# A nanobody against a bacterial DNA polymerase beta domain

A phenylalanine projects from a helix of the target, a bacterial DNA polymerase beta domain protein region, with a histidine and an isoleucine one turn along. The binder facing it is a nanobody. All structures and outcomes described here are computed predictions, not measurements.

Target sequence: MLDLSPTEQAEIREILARILPEKTEAWVFGSRATSRARRFSDLDLLIRADAPLSFGMLAELEEAFSESDLPFRVDVVDAHRISDEFRAHITAELQHFPVNAGGR

Starting nanobody: EVQLVESGGGLVQPGGSLTLSCAASGFSIRIYPVAWYRQAPGKKRELVAGITADGKAEYMDSVKGRFTISRDNAKNSVYLQMNSLRAEDTAVYYCATKYLRGPDTRRVWGQGTLVTVSS

Modelled complex:
């Protein structure tokens, strides 16, 4: 179970859907995926689109999250830009975060 | 102790050059992407440049063509070569990475190095 309130999840989902390409997948990793988060712990998101996100798009995401009502920072990691060793470190803890759930 | 330490800042005239260094200690930088950020007085911290673990560099448009990011894993360091400096490049510059510790990750920041571009 993700350590995020329903309100927080909805705000995160709105931001991701607004900025990211349609067929983008997202996962949570780190303390909020492993039940070790404190209230203000960062949220770590792993993002995978068909191609690497542009640096401009990553900056847009960082700005949108910094301007949001979320009480914590959101760190976005592009799955196309991490090493295999980095990926191996986080793979077992990944929890899927639906971005484009139908009917919303 | 896991640290990133920036160095190389200073006062430079417009059009001048500086090289910033980001030295990692307490861990090997080899598998981590590294990014440079800057924060000018009264402004939010902004992304400047990034480099992947395998050495692929990317830049924000404001610095593209003037700045070059590189890494030297043998020296456990990342560098930012800044050329053709302008007054708007004046800021505290920070390097950062997403450090892994077992199942957890966290962003590690240096304390910053001041770059002042002034006539």
């Amino acid at each position: 179970m993700l350590d995020l309130s329903p309100t927080e999840q909805a705000e995160i989902r709105e931001i991701l859907a607004r900025i990211l390409p349609e067929k983008t997948e997202a996962w949570v990793f780190g303390s909020r995926a492993t039940s070790r988060a404190r209230r203000f712990s960062d949220l770590d998101l792993l993002i995978r689109a068909d191609a690497p996100l542009s640096f401009g798009m990553l900056a847009e995401l960082e700005e949108a999250f910094s301007e949001s009502d979320l009480p914590f920072r959101v760190d976005v990691v592009d799955a196309h830009r991490i090493s295999d060793e980095f990926r191996a470190h986080i793979t077992a803890e990944l929890q899927h975060f639906p971005v484009n759930a139908g009917g919303r | 102790e896991v640290q990133l330490v920036e160095s190389g800042g200073g006062l430079v005239q417009p059009g001048g050059s500086l090289t910033l260094s980001c030295a990692a200690s307490g861990f090997s930088i080899r598998i981590y992407p590294v990014a440079w950020y800057r924060q000018a007085p009264g402004k939010k911290r902004e992304l400047v440049a990034g480099i992947t673990a395998d050495g692929k560099a990317e830049y924000m448009d404001s610095v593209k063509g003037r700045f070059t990011i590189s890494r030297d894993n043998a020296k456990n360091s990342v560098y930012l070569q800044m050329n053709s400096l302008r007054a708007e490049d004046t800021a505290v510059y920070y390097c950062a990475t997403k450090y892994l510790r077992g199942p957890d990750t966290r962003r590690v920041w240096g304390q910053g190095t001041l770059v002042t571009v002034s006539s």

Numbering is sequential along each chain and follows no antibody scheme. At the start, the binder's CDR1 and CDR3 loops meet that phenylalanine, Phe86, and CDR3 also reaches target Phe29, Asp44 and Asp75. CDR2 meets target Arg81, while the framework lies against target Phe55 and Glu62. This design is the first baseline.

## Tyrosine in place of Leu100

Tyrosine in place of the binder's Leu100 leaves predicted affinity about unchanged, and the baseline stands. This CDR3 leucine rests against target Phe86, His89 and Ile90. Tyrosine keeps Phe86 and His89 but loses Ile90, suggesting that a ring fits here without necessarily adding anything.

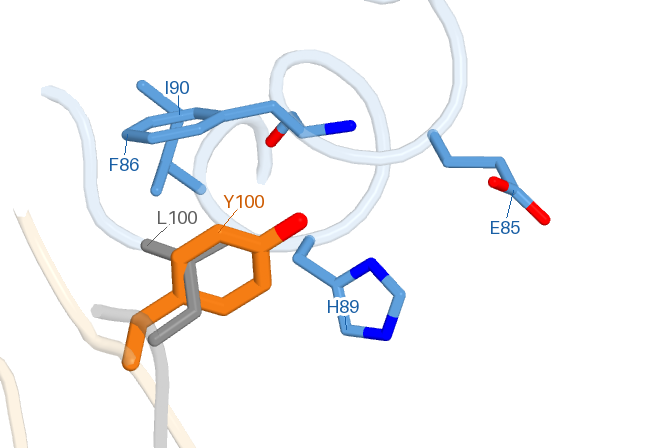
Tyrosine (orange) in place of binder Leu100 (gray), with target Glu85, Phe86, His89 and Ile90 in blue. Throughout, dashed lines are the polar contacts of just the one model drawn; the text follows the consensus of the predictions, so the two can differ.

## Serine in place of Pro33

With serine in place of Pro33 in CDR1, the binder ranks better and becomes the baseline. Proline only grazes target Arg81, whereas serine forms a hydrogen bond to its backbone. That bond, which proline cannot donate, plausibly explains the gain.

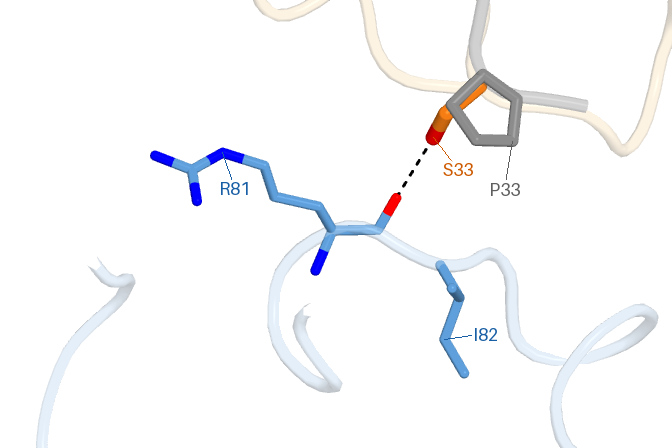
Serine in place of binder Pro33, with target Arg81 and Ile82.

## Tyrosine in place of Arg30, leucine in place of Ile31

Tyrosine in place of the binder's Arg30 and leucine in place of Ile31 are together expected to reduce affinity greatly. In the baseline, Arg30 forms a salt bridge with target Glu85, while Ile31 touches that glutamate and hydrogen-bonds through its backbone to target Ser83. Neither new residue can be placed reliably, and their effects cannot be separated. Both are dropped.

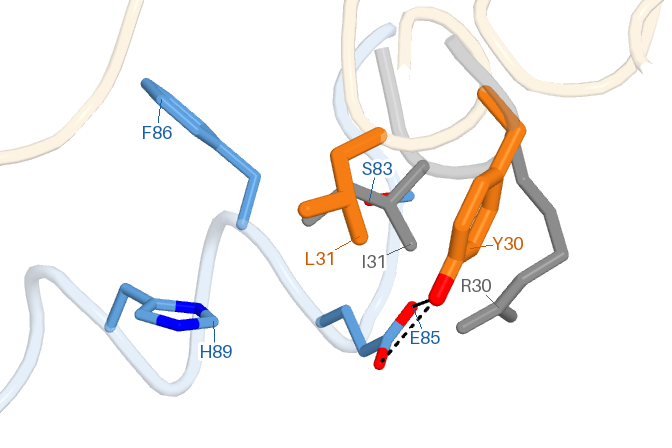
Tyrosine and leucine in place of binder Arg30 and Ile31, with target Ser83, Glu85, Phe86 and His89.

## Phenylalanine in place of Lys98

Phenylalanine in place of the binder's Lys98 ranks far worse and is discarded. The CDR3 lysine forms salt bridges with target Asp44 and Asp75 and touches Phe86. The variant's pose is uncertain, but a broad, rigid ring may not fit where a flexible chain does.

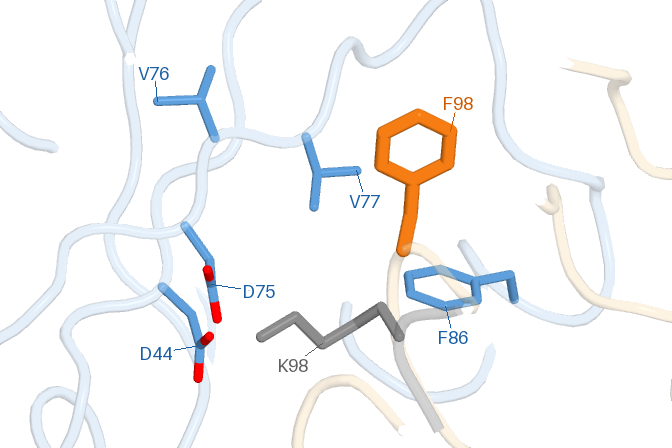
Phenylalanine in place of binder Lys98, overlaid on the earlier pose, with target Asp44, Asp75 and Phe86.

## Glutamine in place of Gly102

A binder with glutamine in place of Gly102 is predicted to bind far worse, so glycine stays. It only brushes target His89, and the variant has no dependable pose, so contacts do not explain the result. CDR3 may need glycine's backbone freedom.

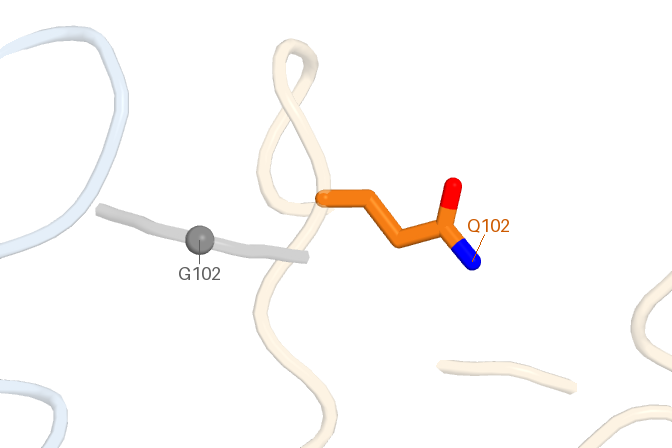
Glutamine in place of binder Gly102, overlaid on the earlier pose.

## Phenylalanine in place of Pro103

Phenylalanine in place of the binder's Pro103 ranks worse and is not kept. Proline lies against target Arg36. Phenylalanine instead touches target Glu93 and makes a main-chain hydrogen bond with Gly30. These new contacts apparently fail to make up for the old one, or for proline's stiffening of the loop.

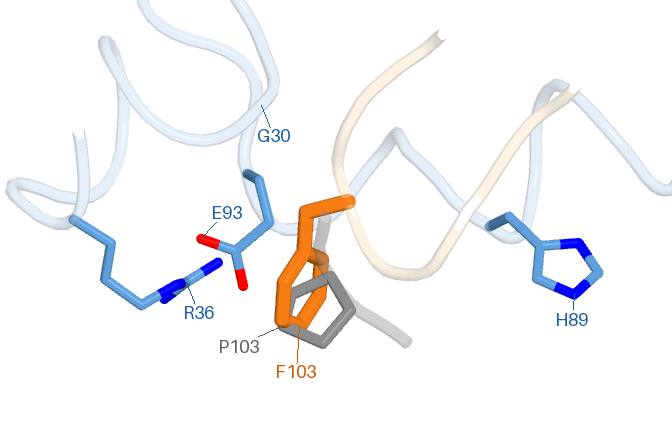
Phenylalanine in place of binder Pro103, with target Gly30, Arg36, His89 and Glu93.

## Tryptophan in place of Glu58, threonine in place of Arg107

Tryptophan in place of the binder's Glu58, with threonine in place of Arg107, is expected to reduce affinity sharply. Glu58 in CDR2 touches target Phe55 and pairs with Arg81, while Arg107 in CDR3 pairs with target Asp75. Neither replacement is confidently located. Losing these salt bridges is a likely cause, though either substitution could dominate. The baseline holds.

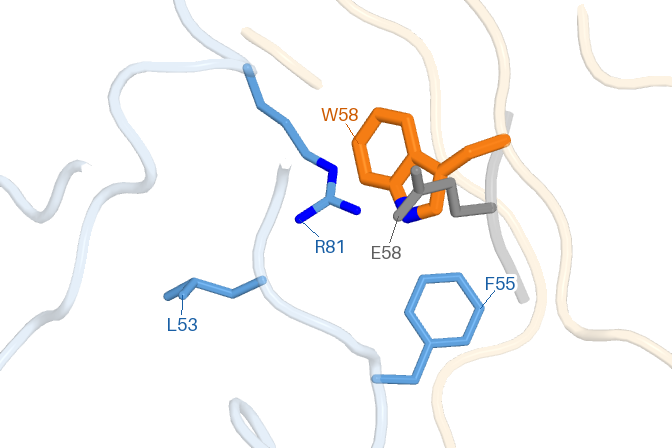
Tryptophan in place of binder Glu58, with target Leu53, Phe55 and Arg81.

## Proline in place of Leu100

With proline in place of Leu100, the binder ranks worse, and leucine remains. In this baseline it contacts target Phe86 and His89, while proline's placement is unclear. Proline may be too short to reach that helix, or may distort the loop.

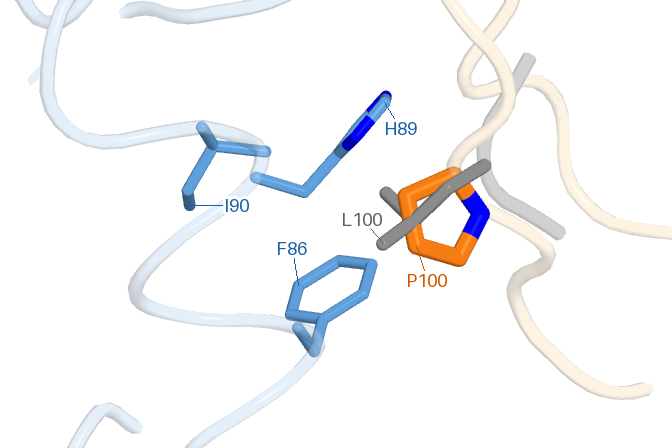
Proline in place of binder Leu100, with target Phe86, His89 and Ile90.

## Asparagine in place of Thr105

Asparagine in place of the binder's Thr105 is expected to reduce affinity and is set aside. Threonine sits against target Phe29, whereas asparagine only skims Ser31 and Asp42. The pose shifts, and binder Lys98 leaves target Asp44, Asp75 and Phe86 for a salt bridge with Glu62. The polar amide seems a poorer partner for Phe29's ring.

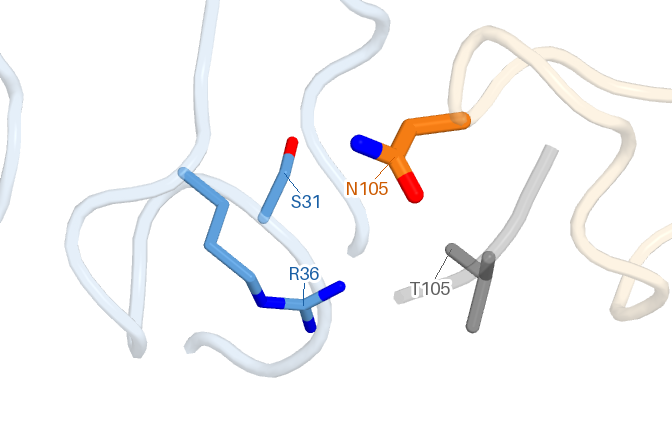
Asparagine in place of binder Thr105, with the old binder overlaid on the new pose beside target Ser31 and Arg36.

## Serine in place of Arg30

The binder is predicted to bind worse with serine in place of Arg30, so arginine is retained. Short, neutral serine cannot reproduce the salt bridge to target Glu85. That loss may matter in this baseline, although the variant's geometry is unresolved.

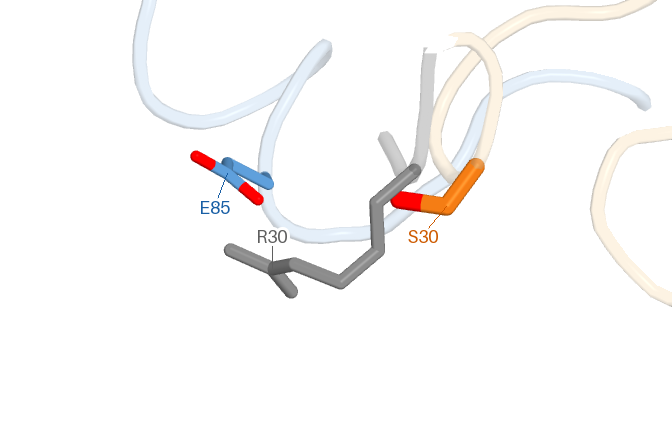
Serine in place of binder Arg30, with target Glu85.

## Leucine in place of Lys98

Leucine in place of the binder's Lys98 is expected to enhance affinity and joins the baseline. It trades the salt bridges to target Asp44 and Asp75, and contact with Phe86, for packing against Phe29. Binder Met60 also gains contact with target Ala59. Stripping water from lysine's charge may cost more than its salt bridges repay. Since phenylalanine fares poorly here, size and shape probably matter alongside hydrophobicity.

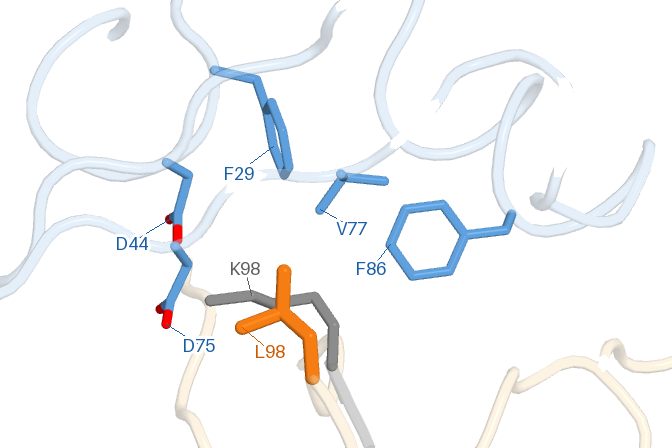
Leucine in place of binder Lys98, with target Phe29, Asp44, Asp75 and Phe86.

## Tryptophan in place of Leu100, valine in place of Thr105

Tryptophan in place of the binder's Leu100, with valine in place of Thr105, ranks better, and both carry forward. Tryptophan keeps target Phe86 and exchanges His89 for Ile82. Valine gives up threonine's hydrogen bond to target Asp44, still touches it and Phe29, and adds Asp75, Val77 and Phe86.

The pose shifts, bringing binder Ser33 and Ala35 against target Phe55, while binder Arg30 and Ile31 release target Glu85 and Ser83. Broader nonpolar packing may explain the gain, but neither substitution can be credited alone.

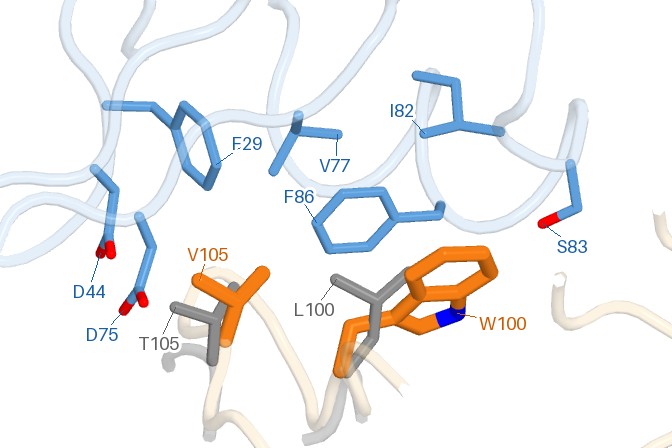
Tryptophan and valine in place of binder Leu100 and Thr105, with the old binder overlaid on the new pose beside target Phe29, Val77, Ile82 and Phe86.

## Valine in place of Glu58

Valine in place of the binder's Glu58 ranks far worse, leaving the baseline unchanged. Glutamate now lies against target Ser54 and Phe55 and hydrogen-bonds to the latter's backbone. No trustworthy pose emerges for valine, whose side chain cannot make that bond. This position probably needs a polar group.

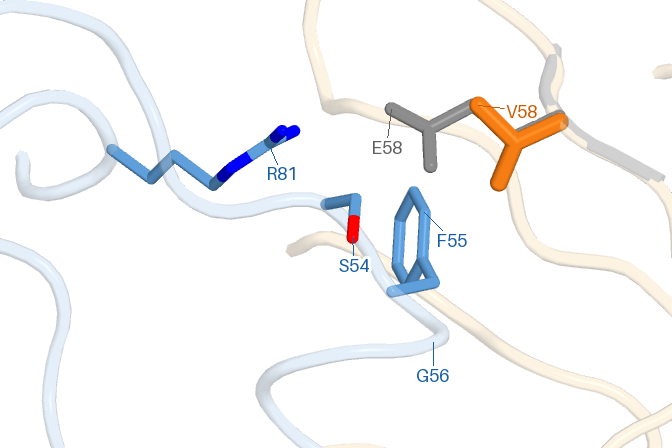
Valine in place of binder Glu58, overlaid on the earlier pose, with target Ser54, Phe55 and Arg81.

## Lysine in place of Ala35, isoleucine in place of Gly50

With lysine in place of Ala35 and isoleucine in place of Gly50, the binder is predicted to bind better and becomes the baseline. Alanine's contact with target Phe55 gives way to lysine's salt bridge with Glu62. Isoleucine packs against Phe55, which glycine scarcely reaches. The pose moves again, restoring binder Ile31 to target Ser83 and Glu85 and bringing binder Tyr32 against target Phe86. Charge pairing and space filling may both contribute.

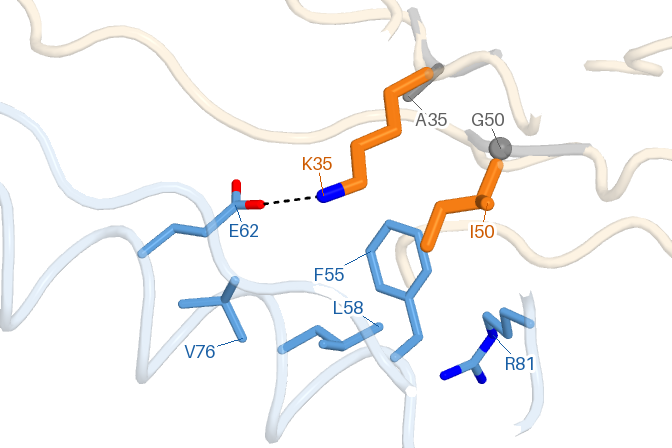
Lysine and isoleucine in place of binder Ala35 and Gly50, with the old binder overlaid on the new pose beside target Phe55, Leu58 and Glu62.

## Glutamine in place of Ile31, isoleucine in place of Asp104

Glutamine in place of the binder's Ile31 and isoleucine in place of Asp104 are expected to reduce affinity as a pair, and neither is kept. Glutamine preserves the contacts with target Ser83 and Glu85. Aspartate touches target Ser31, whereas its replacement hardly reaches His89. Despite gains elsewhere, binder Tyr32 loses target Phe86 and binder Val105 loses target Asp44. The contacts single out no cause.

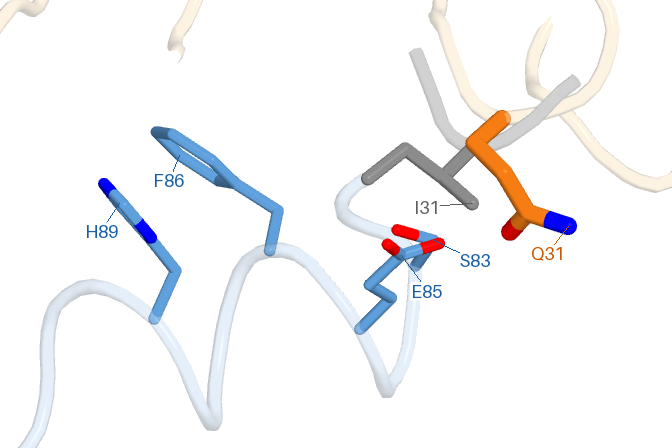
Glutamine in place of binder Ile31, with target Ser83, Glu85, Phe86 and His89.

## Methionine in place of Leu98, phenylalanine in place of Trp100

Methionine in place of the binder's Leu98, with phenylalanine in place of Trp100, ranks about the same, so the baseline stays. Methionine keeps target Phe29 and Asp75 and adds Val77. Phenylalanine keeps target Phe86, His89 and Ile90 but loses Glu93, and binder Val105 parts from target Asp44. Both substitutions may be tolerated, or their effects may cancel.

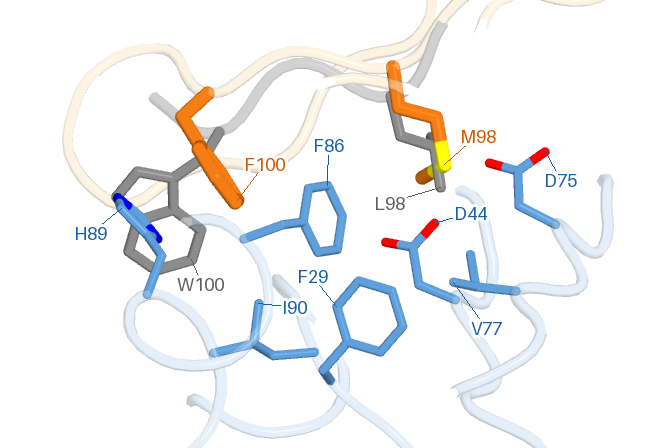
Methionine and phenylalanine in place of binder Leu98 and Trp100, with target Phe29, Val77, Phe86 and His89.

## What the target wants from a binder

The best design carries Ser33, Lys35, Ile50, Leu98, Trp100 and Val105. It ranks far better than the start, and its interface is predicted with confidence.

Final nanobody: EVQLVESGGGLVQPGGSLTLSCAASGFSIRIYSVKWYRQAPGKKRELVAIITADGKAEYMDSVKGRFTISRDNAKNSVYLQMNSLRAEDTAVYYCATLYWRGPDVRRVWGQGTLVTVSS

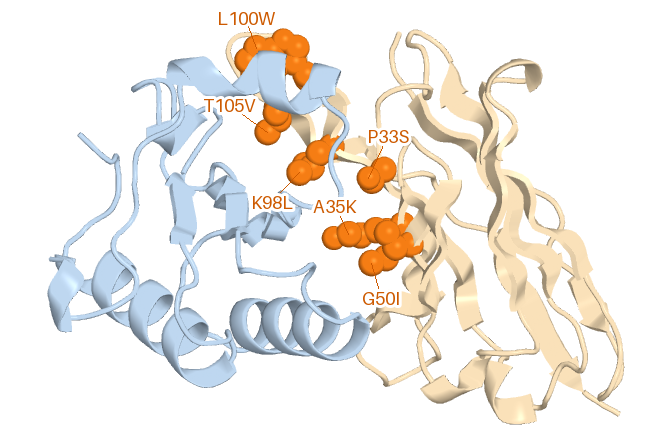
The final complex, with the target pale blue, the binder pale orange and the substituted side chains as orange spheres.

The predictions favor a hydrophobic core in CDR3: an aliphatic chain at binder position 98 and valine at 105 against target Phe29, and a large nonpolar or aromatic residue at 100 against target Phe86. Around this core, they favor a small hydrogen-bond donor at binder position 33 for the backbone of target Arg81. Binder Lys35 and Ile50, tested only together, complement target Glu62 and Phe55.

They also favor keeping binder Glu58, Gly102 and Pro103. Support is less direct for Arg107, never changed alone, and Arg30, whose salt bridge is absent from the final interface. The binder substitutions they count against include phenylalanine at 98 or 103, proline at 100, asparagine at 105 and a hydrophobic side chain at 58.